Mutating a Minibinder Against a Bacterial DNA Specificity Protein, Round by Round

The target is a Type I restriction modification DNA specificity domain-containing protein from Lachnospiraceae.

Target sequence: MPESWTQGVLADIANITMGQSPSGESFNTQGNGYPFYQGSTDFGTIFPAKRMYTDKPSRYAAVFDTLLSVRAPVGSLNIAYENCCIGRGLASIHGKYDNNIFVRYLLKNNKWYFDNINNNGTTFGSITKDYLFEMPVVIPDGKSIAMFEQKSSLIERQIYENEQQTRKLQNLRDWLLPMLMNGQATIEN

Starting minibinder: MKKKKKKKKMTKEQLLQFKKLFWNLLLNIKEDIKLSGLDSEDVVEILEEAFEEIMEEAEKRVEE

The structures and binding effects described here are all computed, not measured, and experiments might show something different.

What happens when D32Y, L38A and I54D enter the starting design, the first parent, together? Asp32, in helix 1 of the binder, has a hydrogen bond to the target's Tyr105 and a salt bridge with its Lys108. Leu38, in the loop between the binder's helices, touches the target's Gln158, Ile159 and Asn162. Ile54, in helix 2, rests against the target's Met147 and Phe148. The triple mutant is predicted to bind far more weakly, so the starting design stays the parent. The model finds no reliable placement, leaving no new contacts to read. Setting a charge beside nonpolar Met147 and Phe148 may be part of the trouble, but the three mutations cannot be separated.

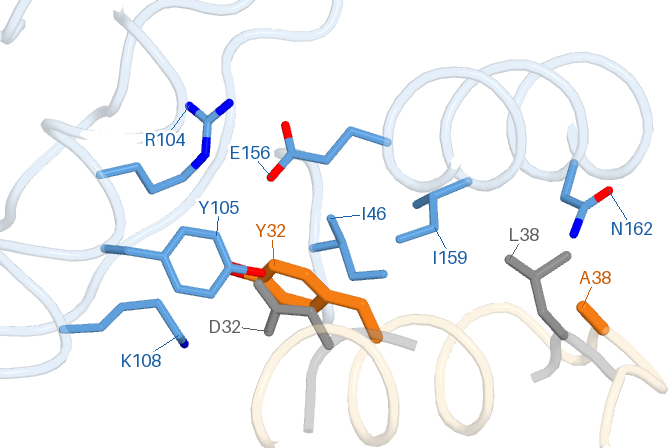
D32Y and L38A in close-up, with the old side chains gray, the new ones orange, and the target's Ile46, Arg104, Tyr105, Lys108, Glu156, Ile159 and Asn162 blue. In every panel, a dashed line is a polar contact in that particular model; the description keeps to bonds found in a majority of the models.

Can helix 1 take F22Y and S36E at once? The binder's Phe22 lies against the target's Pro140, Ser144 and Phe148. Ser36, near the end of the same helix, touches the target's Ile159, and its backbone hydrogen-bonds to Asn162. The calculation strongly disfavors the pair, and the parent is unchanged. Again the model gives no dependable pose. A charged glutamate facing nonpolar Ile159 is a plausible problem, though this round alone cannot assign the blame.

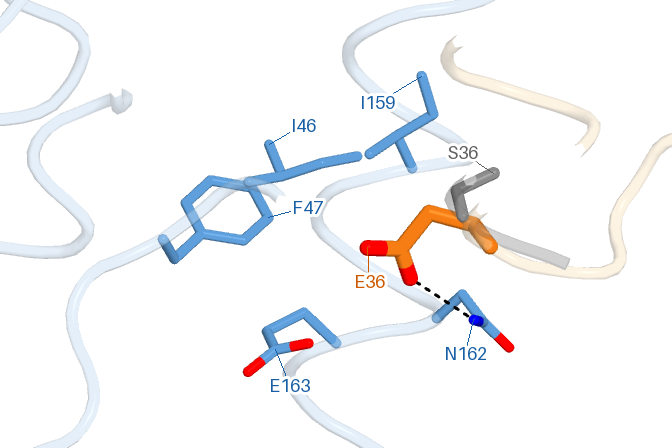
S36E in close-up, with the target's Ile46, Phe47, Ile159, Asn162 and Glu163.

What does L26F do, made alone? Leu26 sits in the middle of helix 1 and has no lasting contact with the target. The mutation is computed to be favorable, and the L26F design becomes the new parent. Phe26 now reaches the target's Phe148. Elsewhere, the binder's Leu21 gains contact with Trp5 of the target and Asn28 gains a hydrogen bond to Asn109, while Gln17 lets go of Trp5. The likely reason is that a larger aromatic side chain adds nonpolar contact with Phe148.

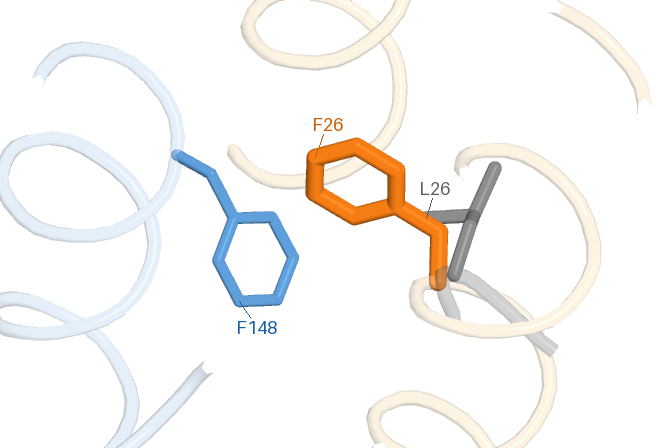
L26F in close-up, with the target's Phe148.

Do K5R and I29V matter? Lys5, in the binder's lysine-rich leading loop, has no settled contact. Ile29, in helix 1, touches the target's Tyr105, Phe148 and Ile155. The double mutant comes out level with the parent in the prediction, so the parent stays. Arg5 still finds no settled partner, and Val29 keeps all three of its neighbors, although the binder's Gln14 loses Pro2 of the target. Valine is slightly smaller than isoleucine but equally nonpolar, which probably explains the small effect.

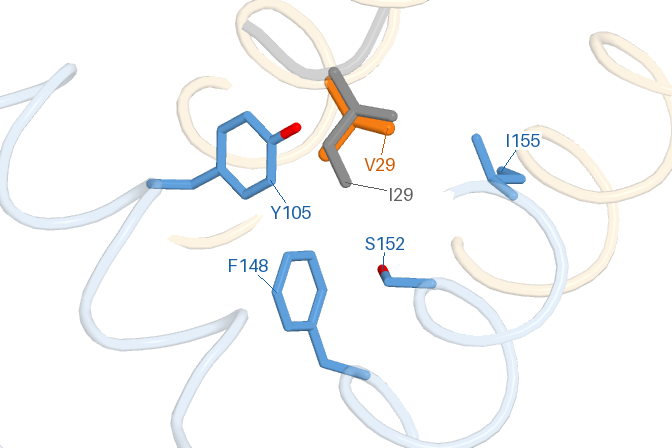
I29V in close-up, with the target's Tyr105, Phe148, Ser152 and Ile155.

How much depends on two acids in helix 2, replaced here by E53G and E57Q? Glu53 forms a salt bridge with the target's Lys151. Glu57 forms one with Lys143 and also touches Met147. The pair is computed to be neutral, and the parent is kept. Gly53 only grazes Met147, and Gln57 holds on to Met147 without the charge pairing. Perhaps these salt bridges add little because charged groups are also well satisfied by water.

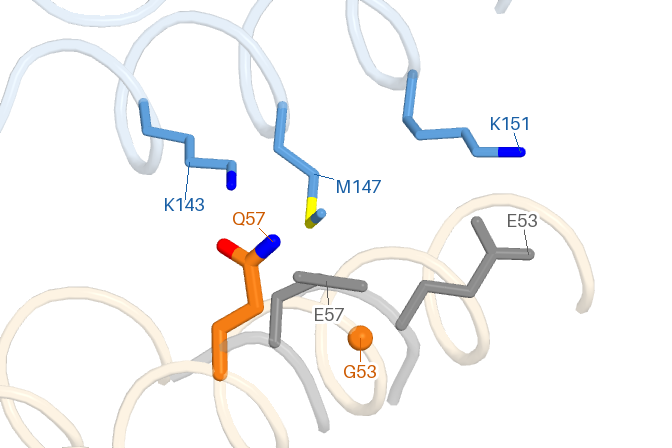
E57Q and E53G in close-up, with the target's Lys143, Met147 and Lys151.

What if D32Y returns, this time with R61L? Asp32 still pairs with the target's Lys108 and hydrogen-bonds to Tyr105, while Arg61, near the end of helix 2, forms a salt bridge with the target's Asp141. The double mutant falls far behind the parent in the prediction and is not carried forward. No trustworthy pose emerges, so the new side chains cannot be placed. Both mutations remove a charge that had an opposite partner on the target, a likely cost, but their shares are unknown.

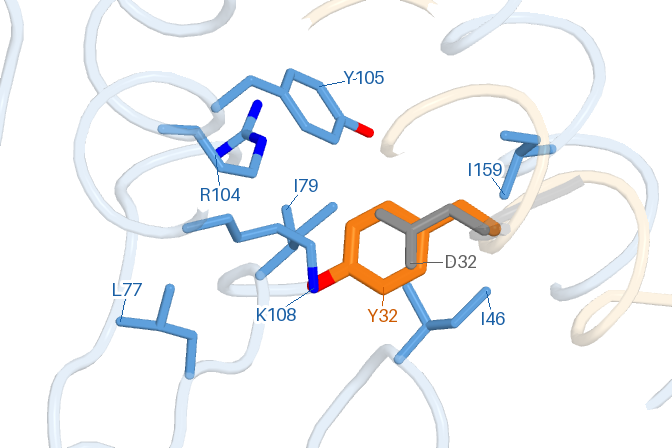
D32Y in close-up, with the target's Ile46, Leu77, Ile79, Arg104, Tyr105, Lys108 and Ile159.

Would K8R, L25Y and I29L work as a set? Lys8, in the leading loop, touches the target's Ser4. Leu25, in helix 1, meets Phe102, Tyr105 and Phe148, and Ile29 meets Tyr105, Phe148 and Ile155. The set is predicted to bind far more weakly, and the parent holds. Yet Tyr25 keeps its old neighbors and adds the target's Leu106 and Asn109. Leu29 swaps Phe148 for Ser152, and Arg8 just grazes Glu3. The binder's Asn28 loses its hydrogen bond to Asn109, and Leu35 loses Ile46. These contacts do not clearly explain so large a drop.

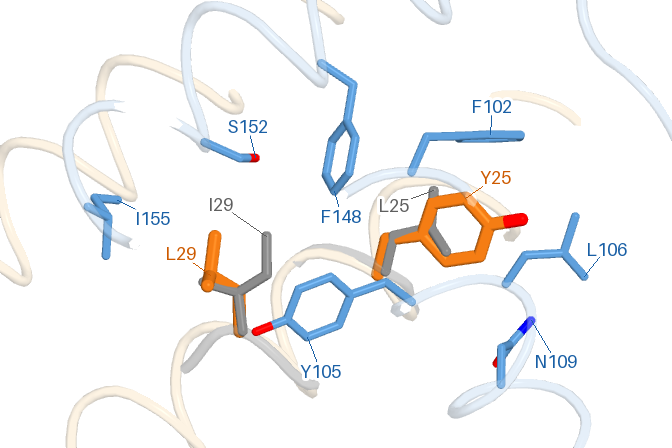
L25Y and I29L in close-up, with the target's Phe102, Tyr105, Leu106, Asn109, Phe148, Ser152 and Ile155.

Does E63Q, at the tail of helix 2, change anything? Glu63 has no settled contact with the target. The calculation neither favors nor disfavors the mutation, and the parent remains. Gln63 has no settled contact either, which fits the flat result.

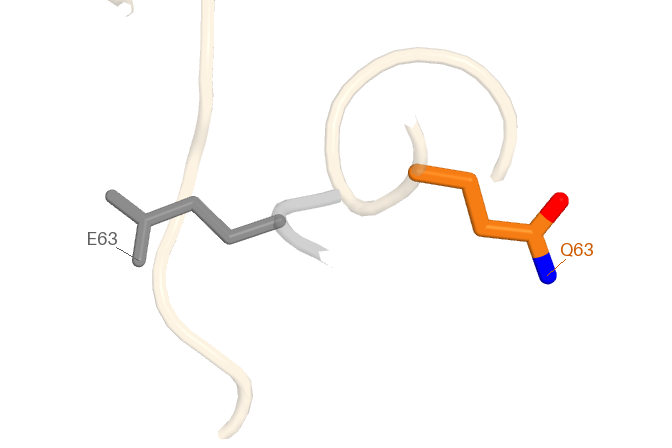
E63Q in close-up, with the old binder laid onto the new pose and no target residue close enough to be drawn.

What about Q14E, L27S and N28L, all in helix 1? Gln14 touches the target's Pro2, and Leu27 has no steady partner. Asn28 touches Tyr105 and Lys108 and hydrogen-bonds to Asn109. The triple mutant comes out ahead in the prediction and becomes the new parent. Glu14 and Ser27 make no lasting contact. Leu28 touches Tyr105, Lys108 and Asn109 without the hydrogen bond, and the binder's Leu25 now also reaches Asn109. Extra nonpolar contact from Leu28 may help, but no single mutation can claim the gain.

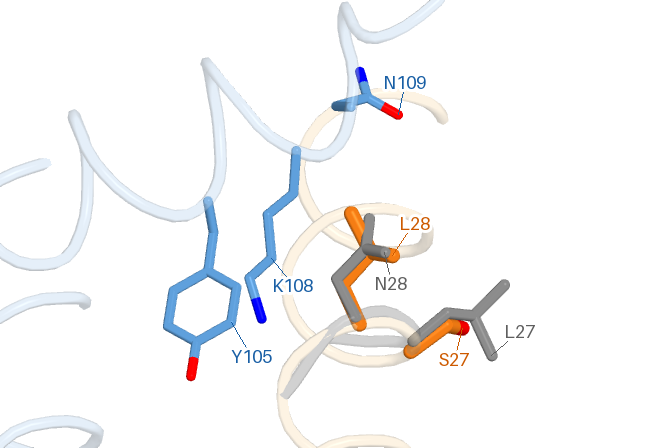
N28L and L27S in close-up, with the target's Tyr105, Lys108 and Asn109.

How does the new parent respond to I33V in helix 1 and I46F in helix 2? Both isoleucines touch the target's Ile155. The pair is favored by the calculation, and the double mutant takes over as the parent. Val33 makes only light contact with Ile155 and Ile159, whereas Phe46 spreads over Lys151, Leu154 and Ile155. The binder's Ile29 gives up Ile155. The broader nonpolar surface of phenylalanine is a reasonable explanation, though the two mutations were not tested apart.

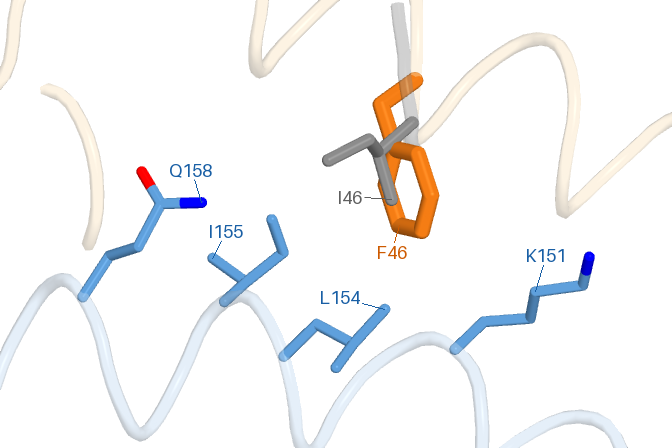
I46F in close-up, with the target's Lys151, Leu154, Ile155 and Gln158.

Is the side chain of Lys8 needed, or will K8G do? In this parent, Lys8 makes only a light contact with the target's Pro2. The mutation is computed to make no real difference, and the parent stays. Gly8 brushes Glu3 and Ser4 instead, while the binder's Arg61 drifts near Lys143, which carries the same charge. With so little contact to lose, a small effect is unsurprising.

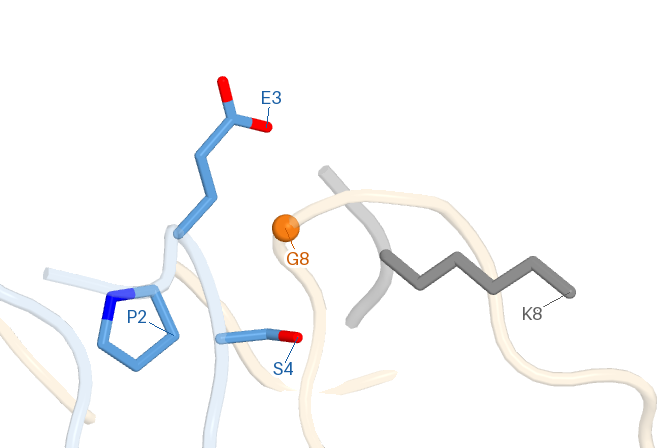
K8G in close-up, with the target's Pro2, Glu3 and Ser4.

Can an aromatic at the start of helix 1 do more, through E14F alongside K5H? Glu14 scarcely meets the target's Trp5, and Lys5 has no settled contact. The double mutant runs even with the parent in the prediction, so nothing is carried forward. Phe14 does gain a firmer contact with Trp5, while His5 finds no lasting partner. Arg61 of the binder again sits near the like-charged Lys143, which might offset some of the gain.

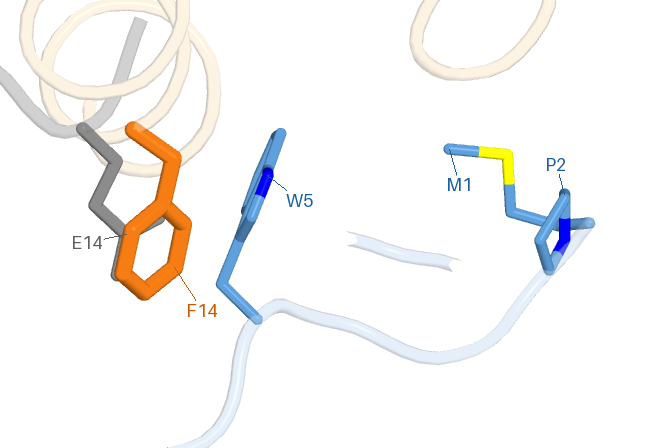
E14F in close-up, with the target's Met1, Pro2 and Trp5.

Will the helix 1 aromatics tolerate a hydroxyl group, as in F22Y with F26Y? Phe22 touches the target's Pro140, Ser144 and Phe148, and Phe26 touches Phe148. The pair is predicted to bind about as tightly as the parent, which is retained. Tyr22 keeps its neighbors, adds Phe102 and hydrogen-bonds to Ser144, and Tyr26 keeps Phe148. The binder's Ile29 gains Ser152 and Ile155. Ile54 trades Phe148 for Ser144, and Arg61 loses its hydrogen bond to Ser144. Gains and losses may roughly cancel.

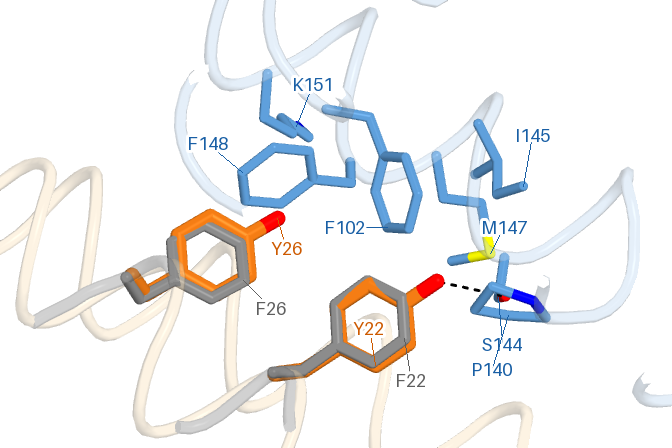
F22Y and F26Y in close-up, with the target's Phe102, Pro140, Ser144, Ile145, Met147, Phe148 and Lys151.

What follows from I29G and R61W? Ile29 touches the target's Tyr105 and Phe148, and Arg61 has a salt bridge with Asp141 and a hydrogen bond to Ser144. The double mutant comes out plainly behind in the prediction, leaving the parent in place. Gly29 retains only a light touch on Tyr105, and Trp61 turns to Met1 and Pro2. The binder's Leu35 and Leu38 lose Thr45 and Asn162, and its Asp32 comes near the like-charged Glu156. Lost nonpolar contact and lost charge pairing could both contribute.

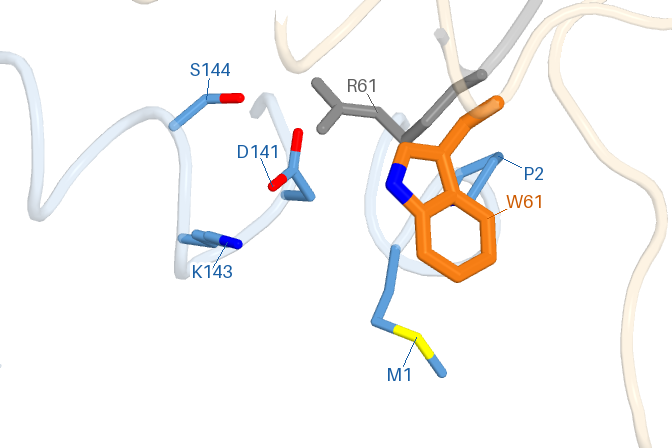
R61W in close-up, with the target's Met1, Pro2, Asp141, Lys143 and Ser144.

And I29V, with nothing else changed? Ile29 touches Tyr105 and Phe148 of the target. The mutation is computed to be neutral, and the parent is kept. Val29 touches the same two residues, so a slightly smaller nonpolar side chain seems sufficient.

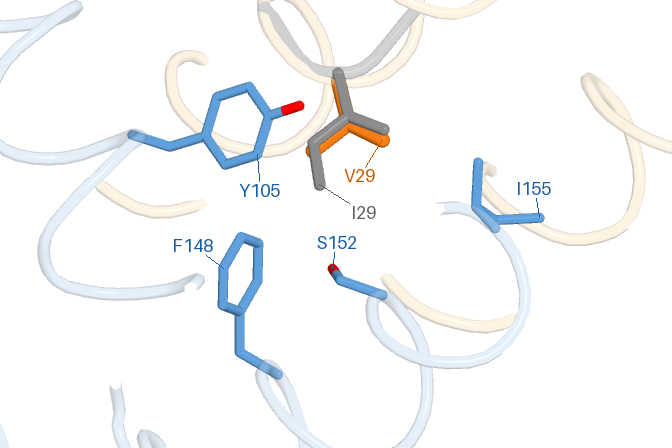
I29V in close-up, with the target's Tyr105, Phe148, Ser152 and Ile155.

How do N24L in helix 1 and I54Y in helix 2 fare together? Asn24 hydrogen-bonds to the target's Asn109, and Ile54 touches Met147 and Phe148. The pair is strongly disfavored by the calculation, and the parent does not change. Leu24 still touches Asn109 but without the hydrogen bond. Tyr54 keeps both neighbors, and its side chain hydrogen-bonds to the backbone of Ser144. Meanwhile the binder's Leu21 loses Pro140, Phe46 loses Lys151, and Glu57 loses its salt bridge with Lys143, while Ile29 gains Ile155. The bulkier Tyr54 may disturb its surroundings, but the cause is not isolated.

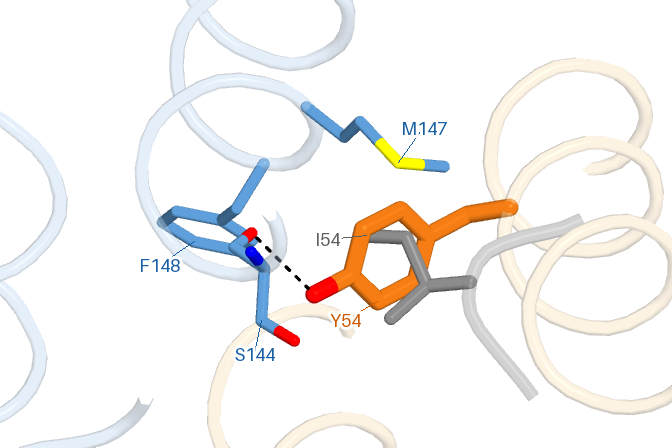
I54Y in close-up, with the target's Ser144, Met147 and Phe148.

Does K5R do anything by itself? Lys5 makes no steady contact from the leading loop. The mutant is predicted to bind neither more tightly nor more weakly, and the parent stands. Arg5 only brushes the target's Glu3. Both side chains are positively charged, so little was exchanged.

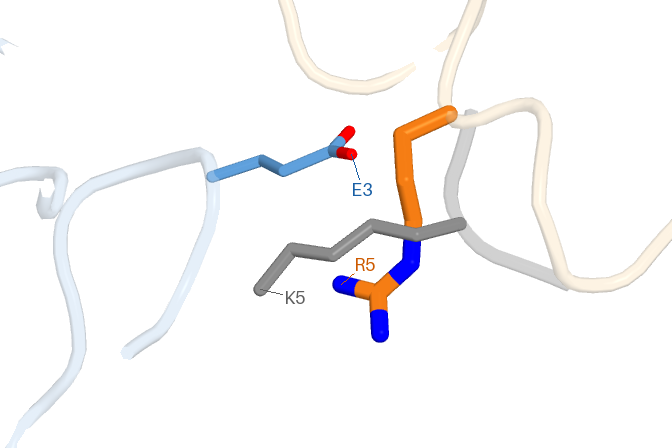
K5R in close-up, with the old binder laid onto the new pose and the target's Glu3.

What if K5R and I29V are joined by V43I in helix 2? Lys5 has no settled contact, Ile29 touches the target's Tyr105 and Phe148, and Val43 touches Ile155. The triple mutant matches the parent in the prediction and does not replace it. Arg5 remains without a steady partner, Val29 adds Ile155, Ile43 keeps Ile155, and the binder's Phe18 gains Pro140. Swapping one nonpolar side chain for a similar one probably changes little.

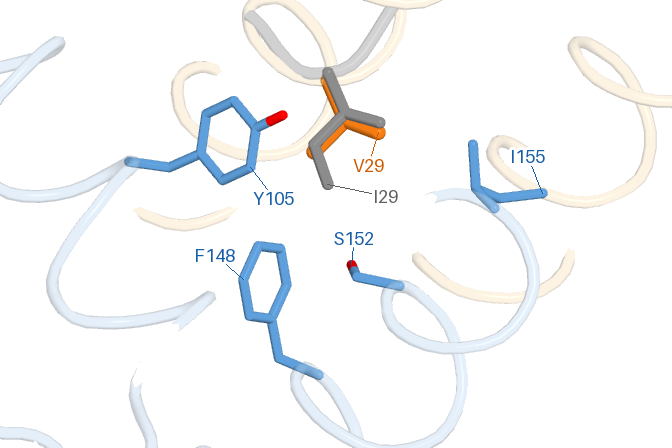
I29V in close-up, with the target's Tyr105, Phe148, Ser152 and Ile155.

The overall best is therefore the parent formed by I33V and I46F, which also carries L26F, Q14E, L27S and N28L. It is predicted to bind far more tightly than the starting design.

Best design: MKKKKKKKKMTKEELLQFKKLFWNLFSLIKEDVKLSGLDSEDVVEFLEEAFEEIMEEAEKRVEE

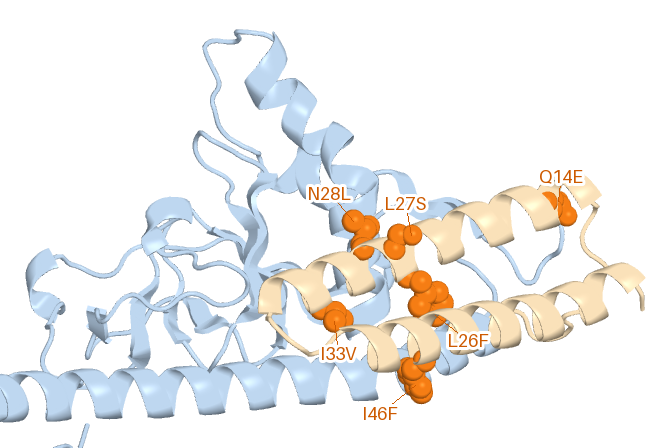
The whole final complex, with the target pale blue, the binder pale orange, and the side chains that differ from the start shown as orange spheres.

What does this target want from a binder? The predictions favor a nonpolar face on helix 1, with positions 22, 25, 26, 28 and 29 set against the target's Pro140, Phe102, Tyr105 and Phe148. Phenylalanine at 26 has the clearest support, since it was tested alone. Leucine at 28 arrived in a favorable group, so its own share is uncertain. Valine serves as well as isoleucine at 29, while glycine and leucine there appear only in losing sets. On helix 2, the predictions favor nonpolar side chains at 43, 46 and 54, facing Ile155, Leu154, Met147 and Phe148. Phenylalanine at 46 looks promising, though it came with I33V.

Polar partners matter selectively. Keeping Asp32 opposite Lys108, Asn24 near Asn109 and Arg61 near Asp141 is the cautious choice, because every set that replaced one of them fell behind, though none was changed alone. The salt bridges of Glu53 and Glu57 appear dispensable when removed together. It also seems wise to avoid glutamate at 36, and aspartate or tyrosine at 54, again with the doubt that comes from combined mutations. The leading loop and positions 14 and 63 look tolerant, and so offer little to gain.